# Designing a minibinder for a pyridoxamine 5'-phosphate oxidase family protein

The target is a pyridoxamine 5'-phosphate oxidase family protein from Bacteroidota.

Target sequence: MLRTLNDTEIQEVLKSNFLARIGCTDGTKVYVVPIHYHYEENAVLCYSLEGLKIDLMRKHTSVCLEVDEIRDANHWRCVVINGRYEEITNENELGDLRPRYTEYLIRQRVSLPSESPNADQLESTDLHSNTAQVFFRIKYESISGRADD

Starting binder: DDDDDENDSPEMFQLKVLYAAESMIDISKNGKIDKDKLKYMIDFAKEVGISKRKLRKGRNLAKKELKKEGKSDKYLKLADKLEKIVIKKVFN

Predicted structure:
Amino acid sequence: MLRTLNDTEIQEVLKSNFLARIGCTDGTKVYVVPIHYHYEENAVLCYSLEGLKIDLMRKHTSVCLEVDEIRDANHWRCVVINGRYEEITNENELGDLRPRYTEYLIRQRVSLPSESPNADQLESTDLHSNTAQVFFRIKYESISGRADD
Amino acid sequence: DDDDDENDSPEMFQLKVLYAAESMIDISKNGKIDKDKLKYMIDFAKEVGISKRKLRKGRNLAKKELKKEGKSDKYLKLADKLEKIVIKKVFN
């Protein structure tokens, strides 16, 4: 049966997942791409490499983030967040976030993309100069959830 | 001497070294060791299996970054101290 999620269920979906779809725009075309995120303390923290989606969101900050859990056609739930891209640039805050993101990748046992530096590159280059990681929040404008169960 | 190094993919090896470096910098960023963050790092290193070799590589990477940022010898010594503490608590 189709239904609307309550606030507790929305938080459950956000807390239990690690991969979202994010919608962004160049002003004429809409792009939907995967992005890693973490939900804690009622905030959505997103982690990405530099690239097209980051370039777009820096210019057009309106974004849409979707997270779902799908068992089958009649058993699923999803959360949709509309908000604004807010890049994190404070170095003290970034210092706290970087190990949290790296820890998250280790726990999920997710391999880095093929373009990622190898261990030798990490030893031969500066820690931050060899990474293209961007951290941002989504500043909420609306949040809703739906399910079929 | 750690079999964990041979069980990790190259990407996982990188992540564990990076985590160690990032954590050591964060734990010491206020010029002293944050005890809660240190305990968390020790517990995480035990949980996921971070070898002595990876902790040593992480310490070296942390010190390189701290030097680049112009941090005083105090911070470099804190990184060395953190490596020793983490190794002792994880492997003893």
């Amino acid at each position: 049966m189709l239904r609307t999620l309550n606030d507790t269920e929305i938080q459950e979906v956000l807390k239990s997942n690690f991969l979202a779809r994010i919608g962004c725009t160049d002003g004429t075309k809409v792009y939907v791409v995967p992005i890693h995120y973490h939900y804690e303390e009622n905030a959505v923290l997103c982690y990405s490499l530099e690239g097209l989606k980051i370039d777009l969101m820096r210019k057009h900050t309106s974004v849409c983030l979707e997270v779902d859990e799908i068992r089958d056609a009649n058993h699923w739930r999803c959360v949709v967040i509309n908000g604004r891209y807010e890049e994190i640039t404070n170095e003290n805050e970034l210092g706290d976030l970087r190990p949290r993101y790296t820890e998250y990748l280790i726990r999920q046992r997710v391999s880095l993309p093929s373009e990622s530096p190898n261990a030798d590159q990490l030893e031969s280059t500066d820690l931050h100069s060899n990474t293209a990681q961007v951290f941002f929040r989504i500043k909420y404008e609306s949040i809703s959830g739906r399910a079929d169960d | 001497d750690d079999d964990d190094d041979e069980n990790d993919s190259p990407e996982m090896f990188q992540l564990k070294v990076l985590y160690a470096a990032e954590s050591m910098i964060d734990i010491s960023k206020n010029g002293k060791i944050d005890k809660d963050k240190l305990k968390y790092m020790i517990d995480f290193a035990k949980e996921v299996g971070i070898s002595k070799r990876k902790l040593r590589k992480g310490r070296n990477l942390a010190k390189k970054e701290l030097k680049k940022e112009g941090k005083s010898d105090k911070y470099l010594k804190l990184a060395d101290k953190l490596e020793k503490i983490v190794i002792k608590k994880v492997f003893n």

All structures and binding effects here are inferred by computation, not observed in experiments.

## Along the binder's second helix

Round 1 makes four changes to the binder: Leu15 to Phe, Lys16 to Phe, Ile25 to Trp and Lys68 to Arg. The variant ranks far lower, and no reliable bound structure emerges. Leu15 had nestled against the target's Leu105 and Ile106. The new aromatic rings may crowd the interface, but no single change can be blamed.

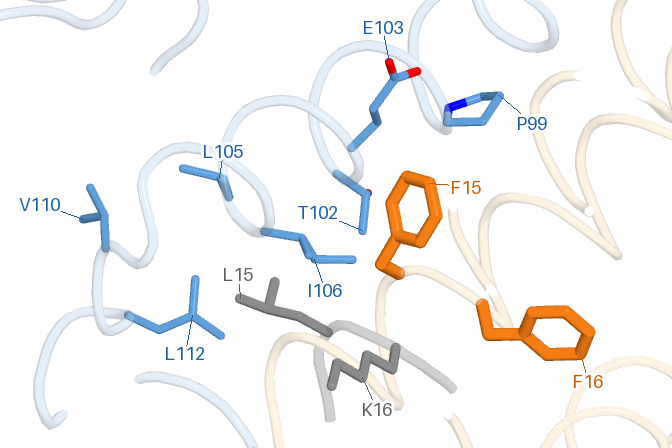
Leu15 to Phe and Lys16 to Phe near the target's Leu105 and Ile106, laid onto the earlier pose, with old side chains gray, new ones orange and target residues blue. Each close-up shows one of several predicted models, with close polar atoms joined by dashes; the text counts only contacts that most of the models share.

Round 2 changes Glu22 to Gln, and computed binding goes up. Gln keeps the contacts with the target's Arg98 and Pro99 and the hydrogen bond to Thr102, and adds a hydrogen bond to Gln133. An amide can donate as well as accept hydrogen bonds, which probably suits this site. This variant becomes the baseline.

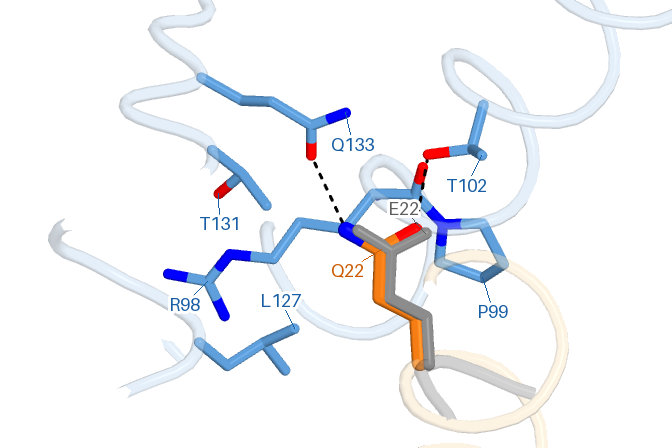
Glu22 to Gln among the target's Arg98, Pro99, Thr102 and Gln133.

With Lys16 to Met in round 3, predicted binding is weaker. Met leans on the target's Ile106, which Lys only grazed, but the binder moves. Its Leu18 leaves the target's Thr102, while its Tyr19 and Gln22 leave Pro99. Those losses may outweigh the gains, so Lys stays.

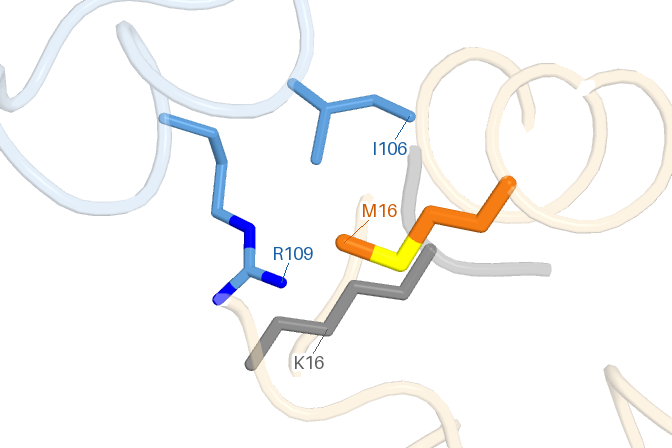
Lys16 to Met beside the target's Ile106 and Arg109.

Round 4 tries Glu11 to Thr, and the ranking is essentially unchanged. Neither side chain touches the target consistently, which likely explains the indifference. The baseline keeps Glu.

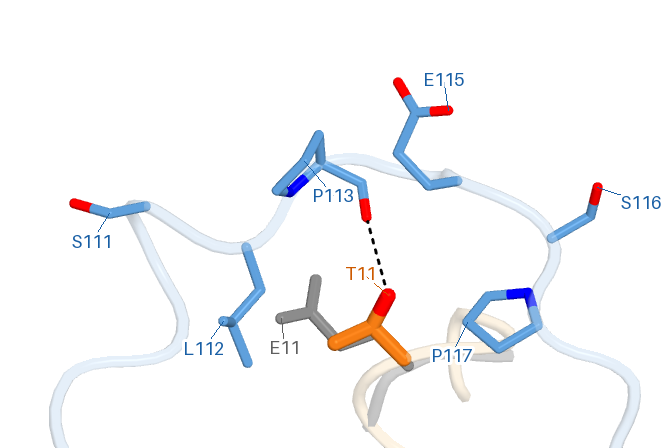
Glu11 to Thr near the target's Ser111, Leu112 and Pro117.

In round 5, Met12 becomes Gln and computed binding goes down. Met lay against the target's Ile106 and Arg109, whereas Gln makes a hydrogen bond to the Ile106 backbone. That bond seems a poor trade for nonpolar contact, and Met is retained.

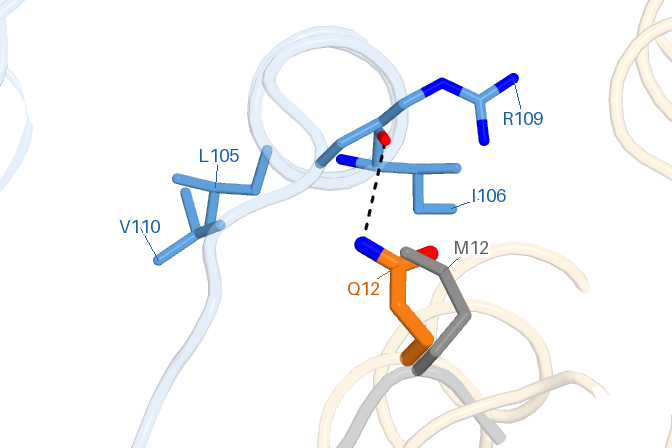
Met12 to Gln beside the target's Ile106 and Arg109.

## Around the target's Leu122, Thr102 and Gly95

Round 6 combines Gln14 to Lys, Ile25 to Val, Lys29 to Arg and Tyr40 to His. Predicted binding is stronger. Where Gln14 only brushed the target's Leu122, Lys runs along Leu112, Leu122 and Asn130 and hydrogen-bonds to the Pro117 backbone.

The binder's Val25 just skims the target's Leu127. Arg29 trades polar links to the target's Asn92 and Asp96 for contact with Gly95, and His40 preserves the hydrogen bond to the target's Glu103. Lys14 gains the most contact, though this round cannot assign credit. All four changes enter the baseline.

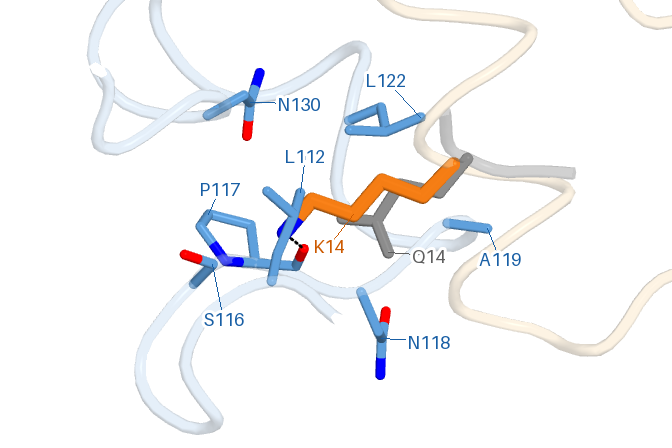
Gln14 to Lys among the target's Leu112, Pro117, Leu122 and Asn130.

Round 7 brings Ala21 to Asn, Gln22 to Leu, Arg29 to Leu and Lys68 to Ala, and the design ranks lower. Leu22 cannot hydrogen-bond to the target's Thr102 or Gln133. Asn21 loses touch with the target's Leu127, Ala68 gives up a salt bridge to its Asp126, and Leu29 moves from its Gly95 to Asn92. The binder also repositions, leaving several possible causes. The set is dropped.

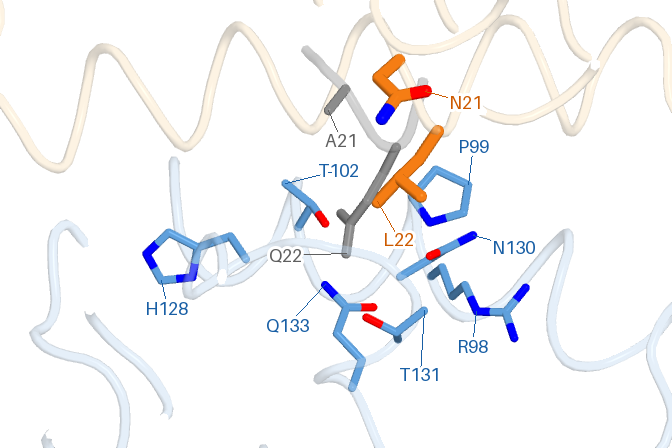
Gln22 to Leu and Ala21 to Asn near the target's Arg98, Thr102, Asn130 and Gln133.

Returning Arg29 to Lys in round 8 leaves computed binding about level. A hydrogen bond to the backbone of the target's Asn92 replaces the Gly95 contact. Either basic residue appears to serve, so Arg29 probably did not drive the gain in round 6. It remains in the baseline.

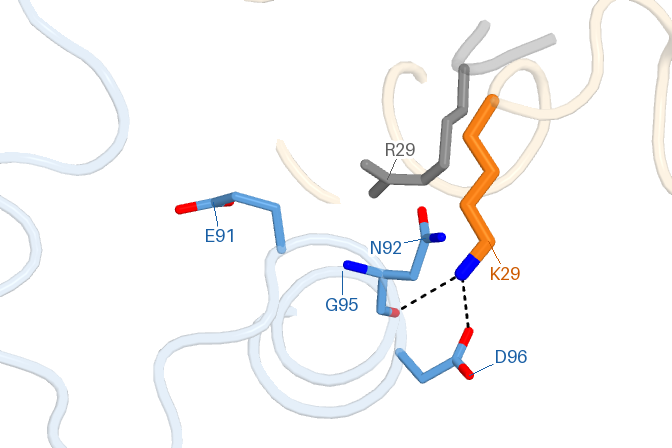
Arg29 to Lys beside the target's Asn92, Gly95 and Asp96.

Round 9 swaps Lys14 for Met, and predicted binding weakens. Met still touches the target's Leu112 and Leu122, but loses Asn130 and the hydrogen bond to the Pro117 backbone. A long nonpolar chain apparently does only part of the job, with the amino tip of Lys doing the rest. Lys is kept.

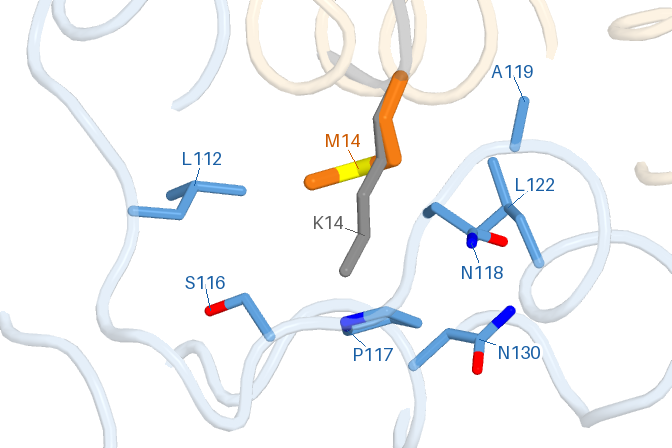
Lys14 to Met among the target's Leu112, Pro117, Leu122 and Asn130.

Round 10 changes Lys14 to Gln, Gln22 to Tyr, Asp26 to Asn and Arg29 to Lys. Computed binding falls. Asn26 replaces a likely repulsion from the target's Asp96 with a hydrogen bond, and Lys29 forms a salt bridge to the same residue. However, Gln14 retains only the target's Leu122, and Tyr22 bonds to its Thr131 instead of Thr102 and Gln133. The losses may outweigh the improved charge pairing, and nothing carries forward.

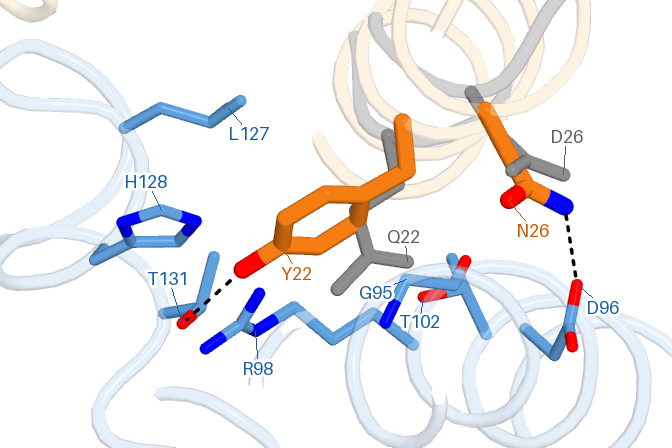
Gln22 to Tyr and Asp26 to Asn near the target's Gly95, Asp96, Thr102 and Thr131.

Lys14 to Thr, in round 11, makes predicted binding much weaker. Thr touches the target's Leu122 but no longer reaches Leu112, Pro117 or Asn130. Together with the Met result, this suggests that position 14 needs both length and a hydrogen-bonding tip. The baseline stands.

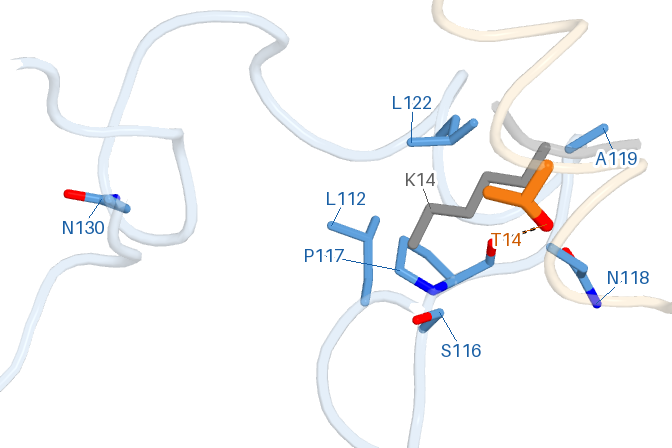
Lys14 to Thr with the target's Leu112, Pro117, Leu122 and Asn130.

## Facing the target's Arg98 to Arg109 stretch

Round 12 introduces Leu15 to Tyr, Gln22 to Asp, Lys37 to Arg and Lys68 to Gln. The result ranks far lower. The shorter Asp22 bonds to the target's His128 in place of Thr102 and Gln133. Tyr15 exchanges the target's Leu112 for Thr102, and Gln68 loses the salt bridge to its Asp126, although Arg37 keeps the one to its Asp96. The binder settles differently, so the cost may be shared. All four are discarded.

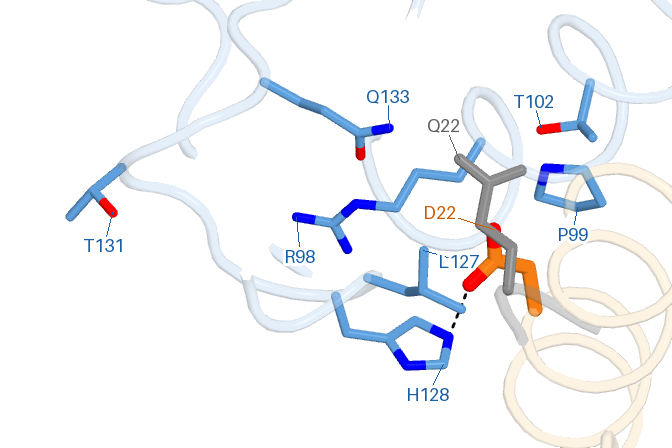
Gln22 to Asp near the target's Thr102, His128 and Gln133.

In round 13, the changes are Tyr19 to Glu, Asp26 to Gln, Phe44 to Tyr and Lys64 to Arg. Computed binding drops sharply, and the binder cannot be placed with confidence. Tyr19 had covered the target's Pro99, Thr102 and Ile106 and hydrogen-bonded to Glu103. Replacing that ring with a negative charge near Glu103 is a plausible cause. Yet Phe44 also touched this patch and Lys64 bonded to the target's backbone, so the blame is uncertain. None is adopted.

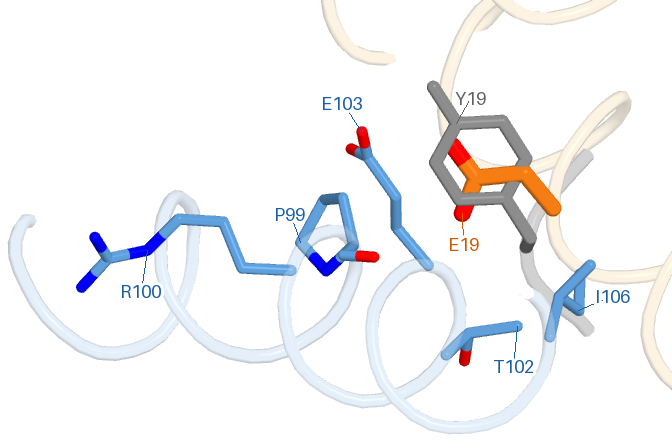
Tyr19 to Glu facing the target's Pro99, Thr102, Glu103 and Ile106.

Round 14 tests Met12 to Ala, Arg29 to Lys, Val48 to Ile and Lys68 to Glu. Predicted binding is weaker, and the binder's position changes. Ala12 no longer reaches the target's Ile106 or Arg109, and Glu68 cannot form the salt bridge to its Asp126. These are the likelier costs, since Ile48 still touches the target's Ile106 and Lys29 alone made little difference. The baseline is unchanged.

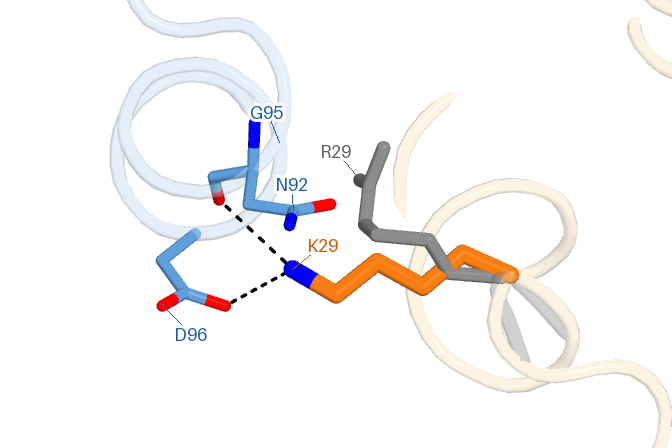
Arg29 to Lys near the target's Asn92, Gly95 and Asp96, with the old binder laid onto the new pose.

Round 15 changes only Gln22 to Val, and computed binding goes down steeply. Val stays against the target's Arg98 and Pro99 but loses Leu127 and the hydrogen bonds to Thr102 and Gln133. The binder's Phe13 and Val17 also lose their contacts. This isolated change supports the idea that a long polar side chain at position 22 helps seat the helix. Gln stays.

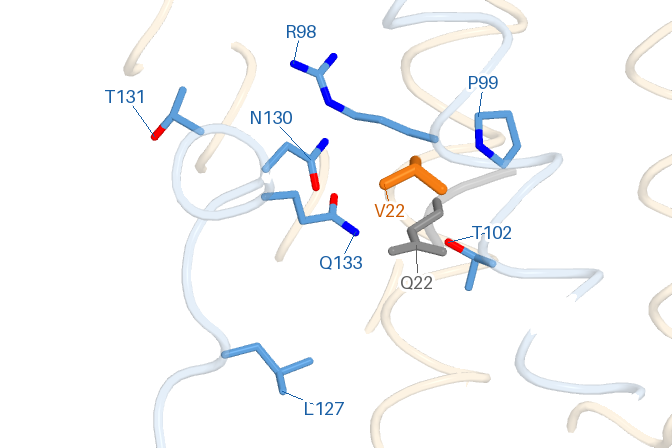
Gln22 to Val among the target's Arg98, Pro99, Thr102 and Gln133.

## The binder's fourth helix

With Glu65 to Leu in round 16, the design ranks lower. Glu rested against the target's Leu127 and His128 and hydrogen-bonded to the latter, while Leu merely grazes Asn130. The binder shifts and sheds contacts along its second helix, suggesting that Glu65 helps hold its orientation. The change is not kept.

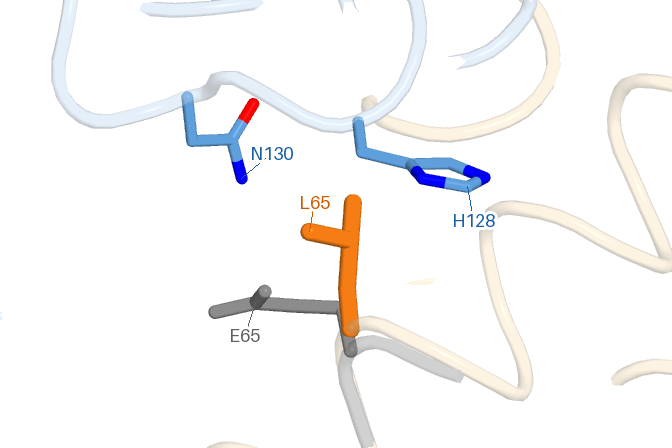
Glu65 to Leu near the target's His128 and Asn130, with the old binder laid onto the new pose.

## The whole interface

The best design comes from round 6 and carries Gln14 to Lys, Glu22 to Gln, Ile25 to Val, Lys29 to Arg and Tyr40 to His. It ranks far higher than the starting binder, and its interface is predicted with confidence.

Final binder: DDDDDENDSPEMFKLKVLYAAQSMVDISRNGKIDKDKLKHMIDFAKEVGISKRKLRKGRNLAKKELKKEGKSDKYLKLADKLEKIVIKKVFN

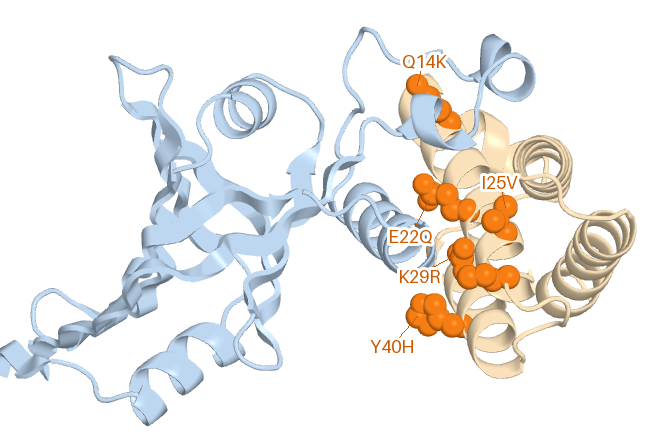
The final complex, with the target pale blue, the binder pale orange and side chains that differ from the start shown as orange spheres.

The predictions favor side chains that combine reach with a well-placed polar tip. The clearest cases are the binder's Lys14, stretching past the target's Leu112 and Leu122 to the Pro117 backbone, and its Gln22, bonding to the target's Thr102 and Gln133. The binder's Glu65 plays a similar role at the target's His128.

Around the target's Ile106, the predictions favor nonpolar contact from the binder's Met12. Keeping the binder's Leu15, Tyr19, Phe44 and the Lys68 salt bridge also looks sensible, though these were only changed in groups. Position 29 accepts Lys or Arg, and position 11 accepts Glu or Thr.

The changes to avoid are short or purely nonpolar side chains at 14 and 22, Gln at 12, Met at 16 and Leu at 65. On this target, a new contact is not expected to help much if it displaces those that seat the binder's second helix.